# Side-chain swaps in a minibinder for a DUF302 protein

The target, a DUF302 domain-containing protein from Alphaproteobacteria: MKKALAFCAAMMATATAASAQHAITFPFDGSFEDATFAVENAIINRGLVIDYTSHVGEMLNRTAEDVGAGDAEPIFDNADIYLFCSAAMSRRVMEADPMNIVHCPYSIFVMEMDGQVLLGHRDYPDGPMQEVEAVLDAIILEARGQ

The starting design, a 72-residue helical minibinder: SKKEFLKEFREIAKEILEKAKKELSKSEFFRVFREVLALYSPFVEYFKNRGDEEVAKELVKQANELFEEFLQ

Here is the predicted structure of the unmutated complex.
């Protein structure tokens, strides 16, 4: 117990989760392709179905010239977003407050920029959405341990 | 030993979650659960970086087992 707590405190200084104003991110030690594979598996392993995968990094790079940003550096080297739902969780959070529809579908992103691969999700408000965010954190932890 | 560490870490996490589930509202409990997962994260990274892949995998397995036990 004491060794684990002291060890954790020392490790927290070197591998902390980053909290942006709108997202919670975690570093991934590996390639972008390894990260996307790990995230997909962690979602599927929980019996969740990925409804859509947005290849947002590819889309931004492909369309940059069309929107007048053809000379700009890429925002991401790569970025994918996995969108999924859970019938049971969605029902629970919307029964608690129907306006939680604004937080659906649930998503996890993988991004590669500045030589770093990050996994992340939205920072949801306190209250019922904490159940969903716990699931997202668990998915990301599993992916990072692969 | 690695086995003793894994056992003690699980017991600490479980004790925190049992107390939180008993004393806190459902949403506050989920927030505590997320904090417990956050304790796992740096140890998973630490053992992966040292080449102790089996310990890192066991930590992830523990987190998944705690998820199934407390979030059903």
């Amino acid at each position: 117990m004491k060794k684990a707590l002291a060890f954790c405190a020392a490790m927290m200084a070197t591998a902390t989760a980053a909290s942006a104003q709108h997202a919670i991110t975690f570093p991934f030690d590996g390639s972008f392709e390894d990260a996307t594979f790990a995230v997909e598996n962690a979602i599927i392993n929980r019996g969740l179905v990925i409804d859509y995968t947005s290849h947002v990094g590819e889309m931004l790079n492909r369309t940059a010239e069309d929107v007048g940003a053809g000379d700009a550096e890429p925002i991401f080297d790569n970025a994918d977003i996995y969108l999924f739902c859970s019938a049971a969780m969605s029902r629970r959070v919307m029964e608690a407050d129907p306006m939680n529809i604004v937080h659906c579908p649930y998503s996890i992103f993988v991004m590669e920029m500045d030589g770093q691969v990050l996994l992340g999700h939205r920072d949801y408000p306190d209250g019922p959405m904490q159940e969903v965010e716990a699931v997202l954190d668990a998915i990301i932890l599993e992916a990072r341990g692969q | 030993s690695k086995k003793e560490f894994l056992k003690e870490f699980r017991e600490i996490a479980k004790e925190i979650l049992e107390k939180a589930k008993k004393e806190l509202s459902k949403s506050e409990f989920f927030r505590v659960f997320r904090e417990v997962l956050a304790l796992y994260s740096p140890f998973v990274e630490y053992f992966k970086n040292r080449g102790d892949e089996e310990v890192a995998k066991e930590l992830v397995k523990q987190a998944n087992e705690l998820f199934e036990e407390f979030l059903q």

The site has two main parts. The target's N-terminal helix offers a largely nonpolar surface at A4, F7, C8, M11 and M12. Its C-terminal stretch, D126 to Q146, mixes charged side chains with a nonpolar strip at A134, V135, A138 and L141, and target R46 lies nearby. Binder helix 2 contacts both parts, with helix 1 on the N-terminal side and helix 3 on the C-terminal side.

All structures and binding outcomes here are computed, and none is measured. Each candidate is built on the baseline, the best design up to that point, and compared with it. Swapped positions always belong to the binder.

## Helix 2 and its flanking helices

Candidate 1 swaps F to Y at position 30 and E to Q at position 45. F30 packs against target Q130 and E131, and E45 forms a salt bridge with target R144. With both applied, contact with the target is predicted to strengthen, and this becomes the baseline. Y30 keeps the same partners, while Q45 lies against R144 and hydrogen-bonds to its backbone. A hydroxyl may suit the polar surroundings of position 30, and an amide can donate to a backbone carbonyl, but either swap could account for the gain.

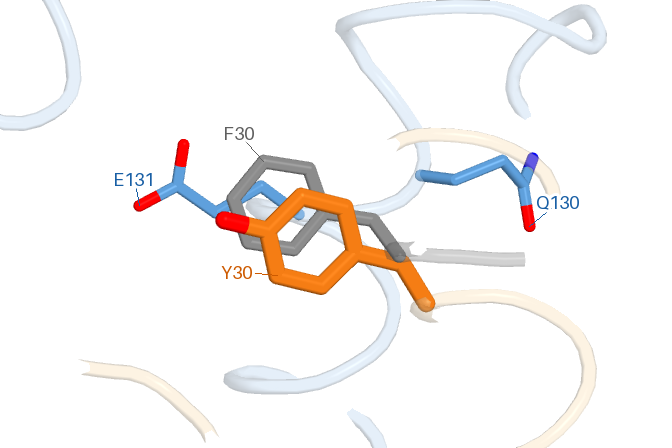
F to Y at position 30 beside target Q130 and E131, with the old side chain gray, the new one orange and target residues blue. Here and below, any dashes link polar atoms that lie close in one sampled model; the text goes by what most predictions agree on, which may be fewer bonds.

Candidate 2 swaps S to A at position 27 and V to N at position 44. S27 rests on target G127, and V44 only grazes target L141 and G145. Predicted binding is greatly diminished, and no reliable pose emerges. Putting a polar amide beside the nonpolar L141 is a plausible cause, though the lost serine hydroxyl may contribute.

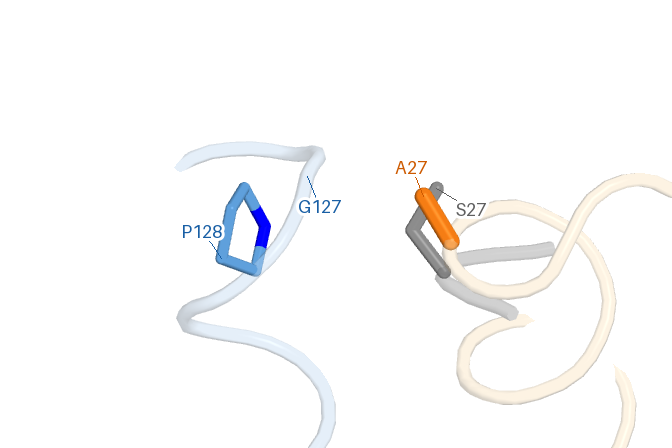
S to A at position 27, with target G127 and P128.

Candidate 3 swaps R to S at position 31 and N to H at position 49. R31 is salt-bridged to target D126, and N49 brushes target D29. Modelled binding holds steady, and the baseline stays. S31 hydrogen-bonds to Q130 and H49 packs on D29, while binder F9, L39 and F43 lose contacts with the N-terminal helix. The gains and losses may cancel.

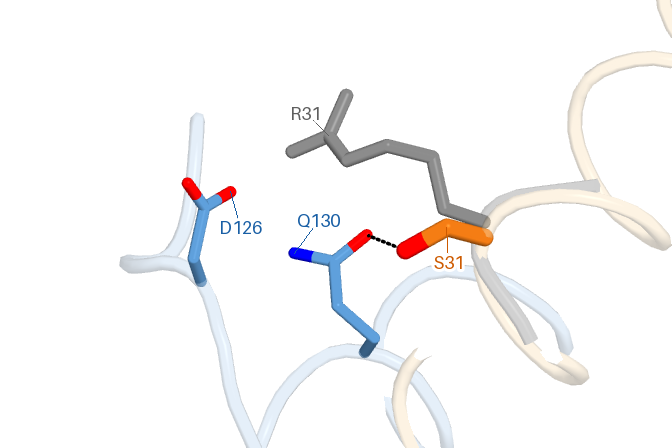
R to S at position 31, with target D126 and Q130.

Candidate 4 swaps Y to K at position 30 and Q to D at position 45. Y30 covers target Q130 and E131, and Q45 holds the backbone of target R144. For this variant, predicted affinity declines sharply, with no dependable pose. Both new charges look complementary to the target, but lysine lacks the ring's flat surface, and aspartate is shorter than glutamine and cannot donate its hydrogen bond. Either loss could matter.

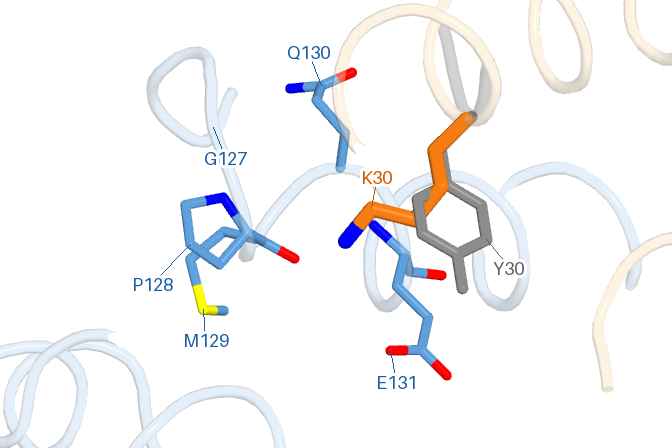
Y to K at position 30, with target G127 through E131.

Candidate 5 swaps E to A at position 15 and Q to E at position 45. E15 has no lasting target contact, and Q45 bonds to the R144 backbone. With these applied, the modelled interaction weakens, so neither is kept. A15 also stays clear of the target, E45 restores the salt bridge with R144, and binder F9 leaves target C8. This suggests that the backbone bond is worth more than the charge pair, although an indirect effect of A15 is possible.

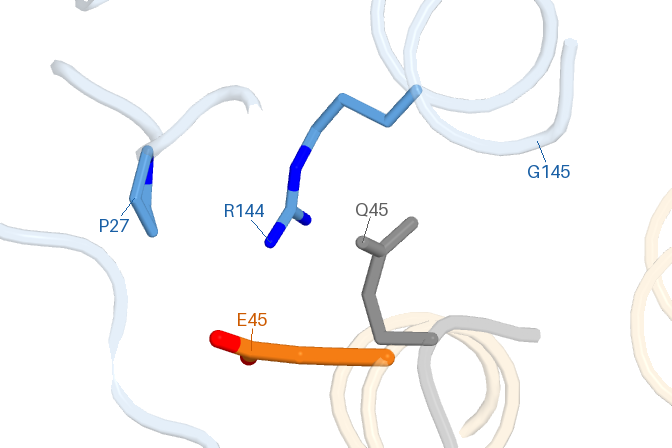
Q to E at position 45, with target P27, R144 and G145.

Candidate 6 swaps L to V at position 71, where the leucine just reaches target A134. Predicted binding is preserved, and the baseline stays. The shorter valine makes no steady target contact, and binder R31 loses its salt bridge with D126. Neither contact seems essential in this design.

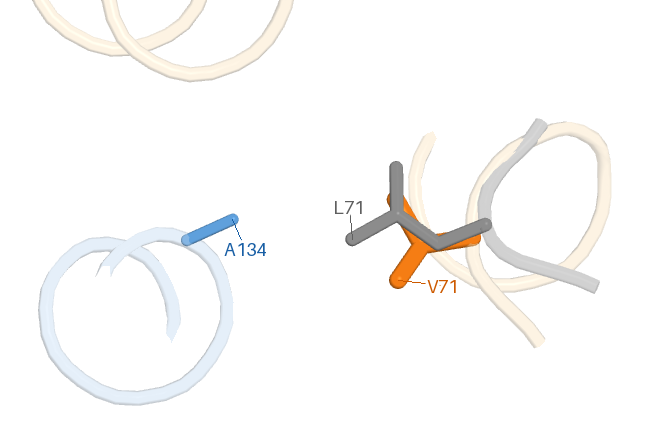
L to V at position 71, with target A134.

Candidate 7 swaps R to K at position 31 and L to G at position 37. R31 pairs with target D126, and L37 packs against target D137 and A138. Computed binding deteriorates severely against the baseline, leaving no trustworthy pose. Lysine retains the positive charge, so glycine is the likelier cause: it removes a packing side chain and tends to destabilize helices.

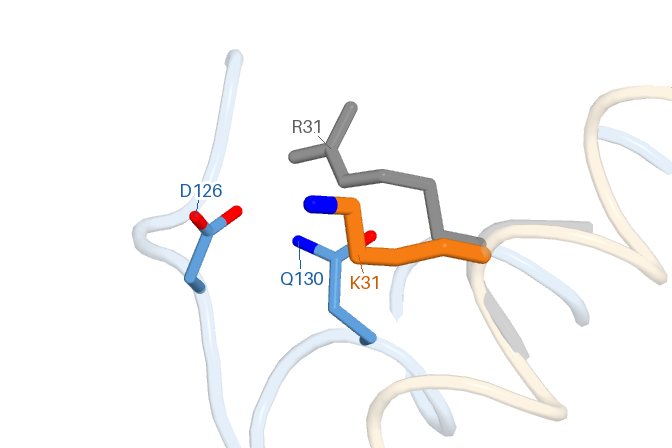
R to K at position 31, with target D126 and Q130.

## Around target L141 and R144

Candidate 8 swaps I to L at position 12 and S to D at position 41. I12 touches target L5 in the baseline, and S41 hydrogen-bonds to target R144. For this variant, predicted affinity improves, and both swaps carry forward. L12 has no steady target contact, while D41 forms a salt bridge with R144. Binder L37, F67 and L71 gain packing on target L141, R46 and A134, respectively, although Y40 leaves L141 and K48 lets go of the R144 backbone. The new charge pair is the likelier source of the gain, but this candidate does not isolate it.

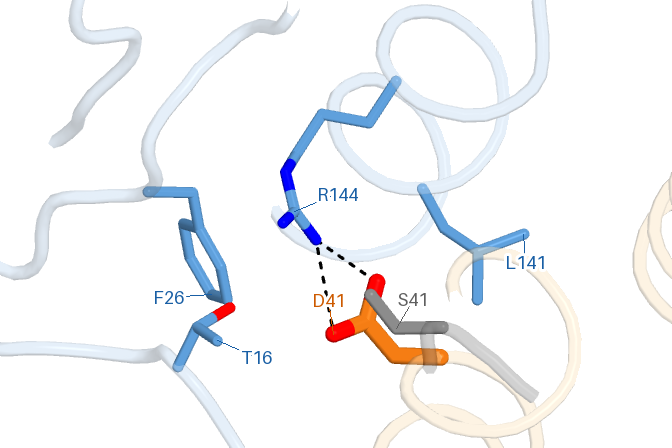
S to D at position 41, with target T16, F26, L141 and R144.

Candidate 9 swaps V to T at position 44, where the valine barely reaches target G145. With this applied, contact with the target is expected to weaken greatly, and valine stays. T44 grazes G145 just as lightly, D41 gains packing on L141, and K48 regains the R144 backbone, so the contacts do not explain the drop. Taken with the earlier asparagine, it suggests that this position tolerates polar groups poorly.

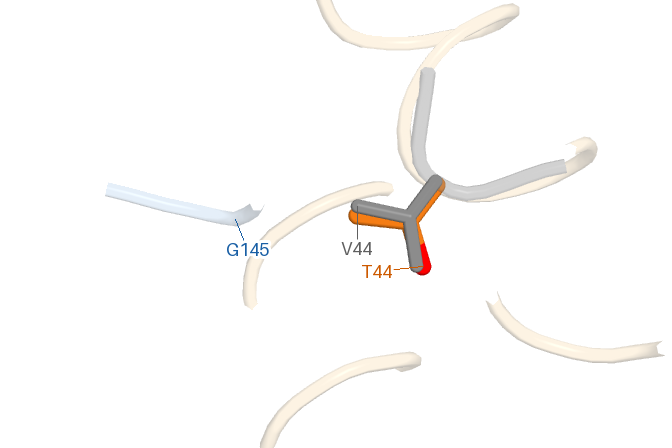
V to T at position 44, with target G145.

Candidate 10 swaps K to E at position 48. K48 lies on target G145 and hydrogen-bonds to the backbone of Q146, the target's last residue. Predicted binding is heavily diminished, and the binder finds no convincing pose. A helix end exposes carbonyl oxygens that welcome a positive hydrogen-bond donor. Glutamate probably forfeits that bond and adds repulsion.

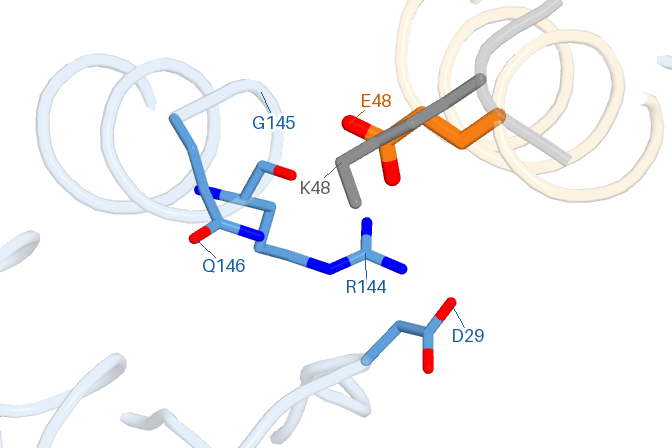
K to E at position 48, with target D29, R144, G145 and Q146.

Candidate 11 swaps P to E at position 42, where the proline has no stable target contact in the baseline. Modelled binding improves, making this the new baseline. E42 has no stable target contact either, but binder D41 and A63 now pack on target L141. The effect is probably indirect: removing a proline from helix 2 restores a backbone NH and may help the neighboring residues settle.

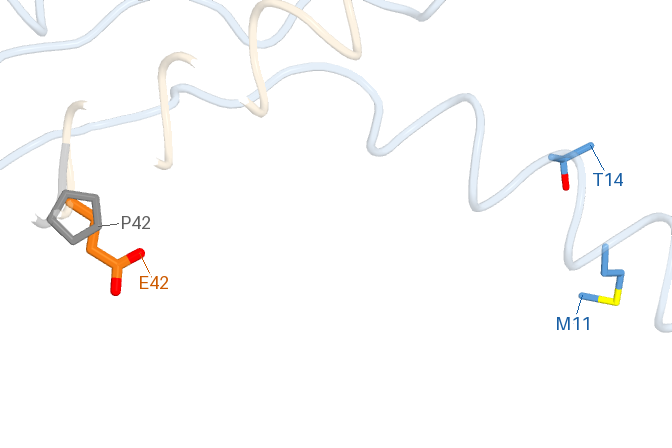
P to E at position 42, with target M11 and T14.

Candidate 12 swaps Y to H at position 30 and D to Y at position 41. Y30 packs on target Q130 and E131, while D41 touches target L141 and pairs with R144. For this variant, predicted affinity falls steeply, and no pose is well defined. Tyrosine at 41 removes the charge and may crowd the interface, while histidine at 30 offers a smaller ring. Their effects cannot be separated.

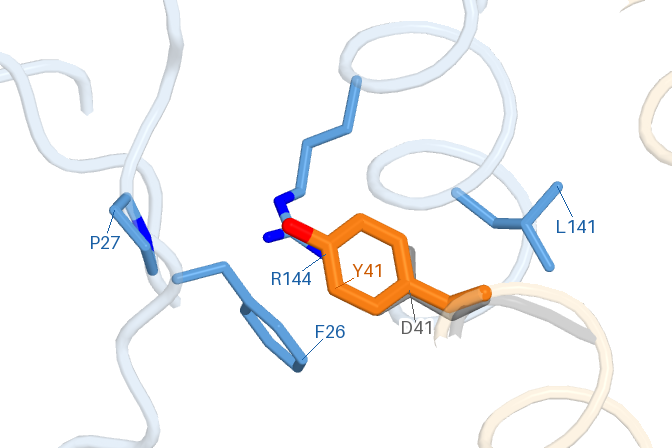
D to Y at position 41, with target F26, P27, L141 and R144.

Candidate 13 swaps D to S at position 41 alone, testing the residue that packs on target L141 and bridges to R144. With serine restored, the modelled interaction weakens greatly, and aspartate stays. S41 still touches L141 and hydrogen-bonds to R144, but binder V60, F67 and L71 lose contacts with target G145, R46 and A134. This isolates a preference for aspartate, whose salt bridge may help seat helix 3 as well.

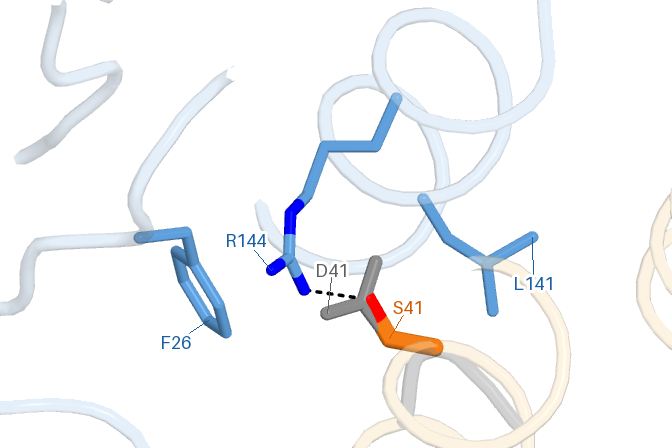
D to S at position 41, with target F26, L141 and R144.

## Along the target's C-terminal helix

Candidate 14 swaps Y to R at position 30 and L to W at position 37. Y30 lies on target Q130 and E131, and L37 fits against target D137, A138 and L141. Predicted binding is severely diminished, with no credible pose. Tryptophan may overfill the space that glycine left empty, though this candidate also gives up the ring at position 30.

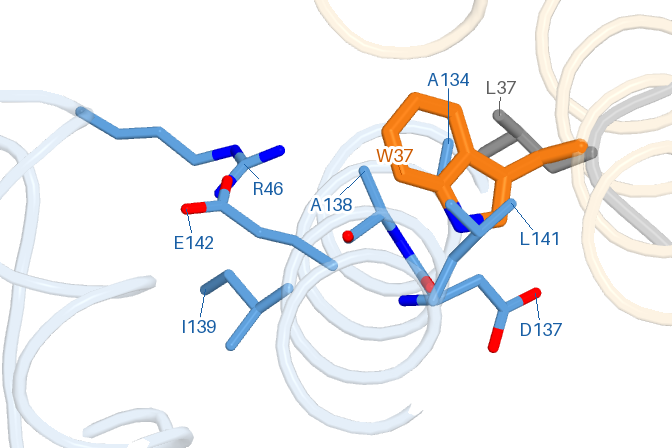
L to W at position 37, with target A134, D137, A138 and L141 among the neighbors.

Candidate 15 swaps N to Q at position 64 and L to R at position 71. N64 hydrogen-bonds to target R46, and L71 packs on target A134. Computed binding deteriorates markedly against the baseline. The pose shifts: Q64 still bonds to R46, but R71 sits near target R92, and binder K48 loses the Q146 backbone. Since valine was tolerated at 71 earlier, repulsion between the arginines is a likelier cause than lost packing, though Q64 may contribute.

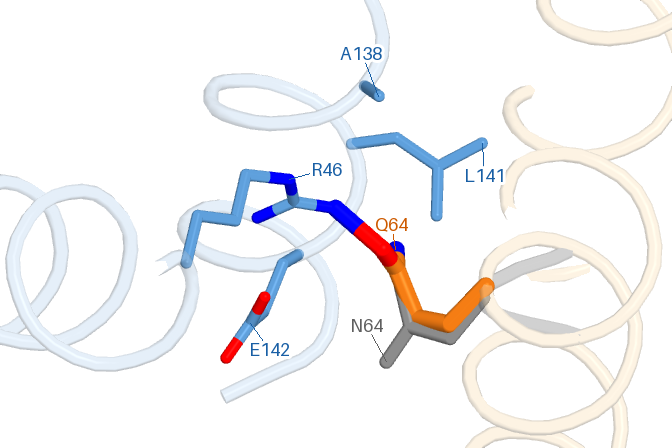
N to Q at position 64, with target R46, A138, L141 and E142.

Candidate 16 swaps R to K at position 34 and V to L at position 60. R34 bridges to target E133 and D137, hydrogen-bonds to Q130 and packs on A134. V60 touches target L141, E142 and G145. For this variant, predicted affinity declines, and the baseline stays. K34 keeps the Q130 bond and the E133 bridge but only packs against D137. L60 loses E142, and binder N64 loses its bond to R46. Arginine's broad charged group probably spans both acids better than lysine's amine, but the leucine may share the cost.

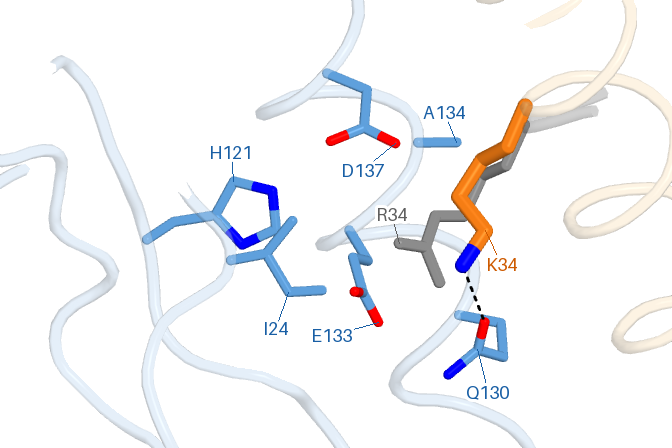
R to K at position 34, with target Q130, E133, A134 and D137.

Candidate 17 swaps R to M at position 34 and V to I at position 60. R34 again starts paired with target E133 and D137, and V60 against target L141, E142 and G145. With these applied, contact with the target is predicted to weaken drastically, and no reliable pose remains. Methionine cannot pair with either acid, which may explain a larger drop than with lysine. Extra bulk at 60 is also possible as a cause.

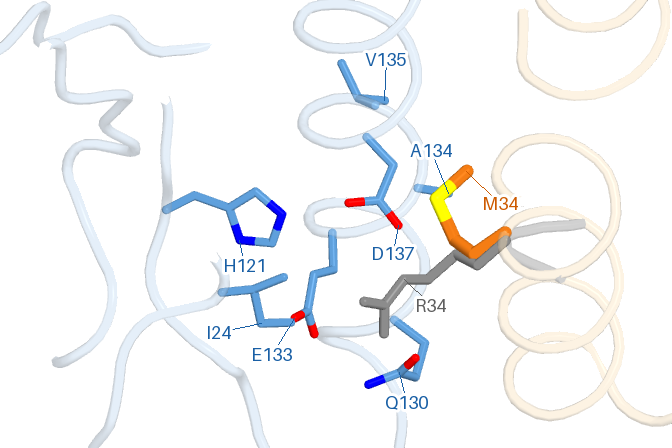
R to M at position 34, with target Q130, E133, A134 and D137.

Candidate 18 swaps R to K at position 31 and N to M at position 64. R31 pairs with target D126 and packs on Q130, while N64 hydrogen-bonds to target R46. Predicted binding is enhanced, and this becomes the baseline. K31 keeps the arginine's contacts, and M64 trades the hydrogen bond for packing on R46, A138 and E142. The flexible, nonpolar methionine plausibly fills the space between them, though its share of the gain is not isolated.

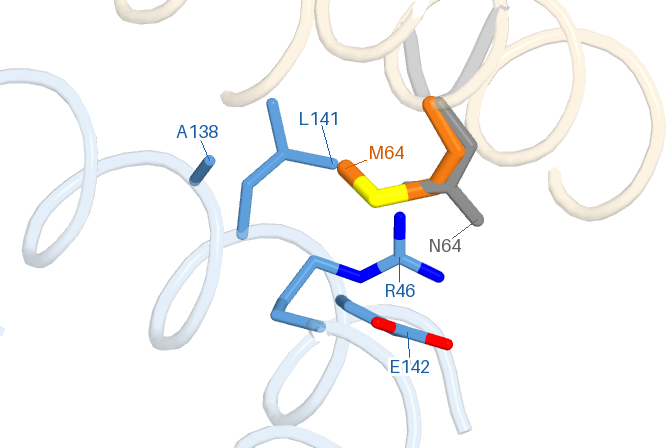
N to M at position 64, with target R46, A138, L141 and E142.

Candidate 19 swaps K to A at position 31 and Q to E at position 45. K31 engages target D126 and Q130, and Q45 holds the backbone of target R144. Modelled binding deteriorates sharply, so neither swap is kept. A31 scarcely reaches Q130, and E45 bridges to R144. Binder K48 moves from G145 and Q146 to the R144 backbone, and L37 loses L141 as M64 gains it. The drop echoes the earlier return to E45, and may be deeper because alanine, unlike serine, offers no polar contact at 31.

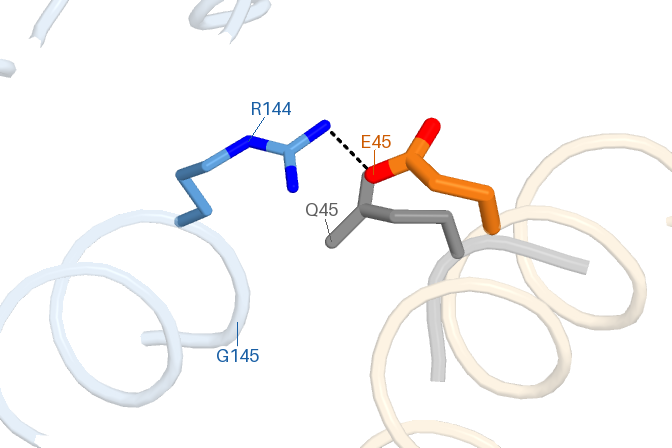
Q to E at position 45, with target R144 and G145.

## What the target wants from a binder

The best design is candidate 18, which carries L12, Y30, K31, D41, E42, Q45 and M64. It has a confidently modelled interface and is predicted to bind far better than the starting design.

Its sequence: SKKEFLKEFRELAKEILEKAKKELSKSEFYKVFREVLALYDEFVQYFKNRGDEEVAKELVKQAMELFEEFLQ

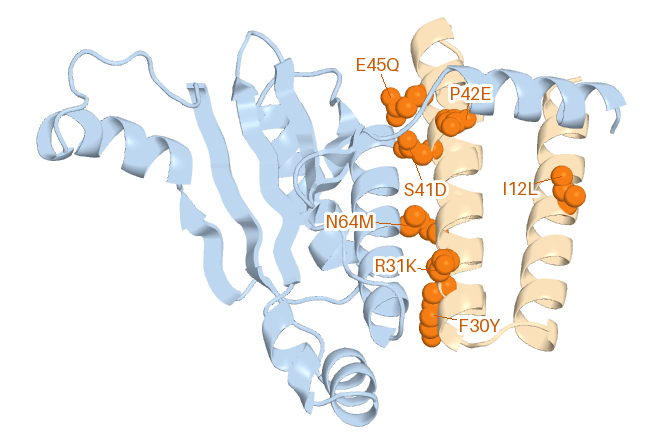
The final complex, with the target pale blue, the binder pale orange and side chains that differ from the start as orange spheres.

The predictions favor a nonpolar center along the target's C-terminal helix. Binder L37, V60, A63, M64, F67 and L71 cover the strip from A134 to G145, with medium-sized side chains apparently best at 37 and 60. On the target's N-terminal helix, binder F5, F9, L39, F43, Y46 and F47 provide mostly aromatic packing that no swap tests directly.

Around that center, they favor well-placed polar groups. Single swaps support aspartate at 41 for target R144 and lysine at 48 for the helix end, along with valine over threonine at 44 and glutamate over proline at 42. Paired swaps point less firmly to tyrosine at 30, arginine at 34 for target E133 and D137, and glutamine at 45 for the R144 backbone. Position 31 accepts arginine, lysine or serine in at least one setting each.

The predictions disfavor polar residues at 44 and an acid at 48. With less certainty, they also disfavor acids at 45, glycine or tryptophan at 37, losing the charge at 34, and a positive charge at 30 or 71.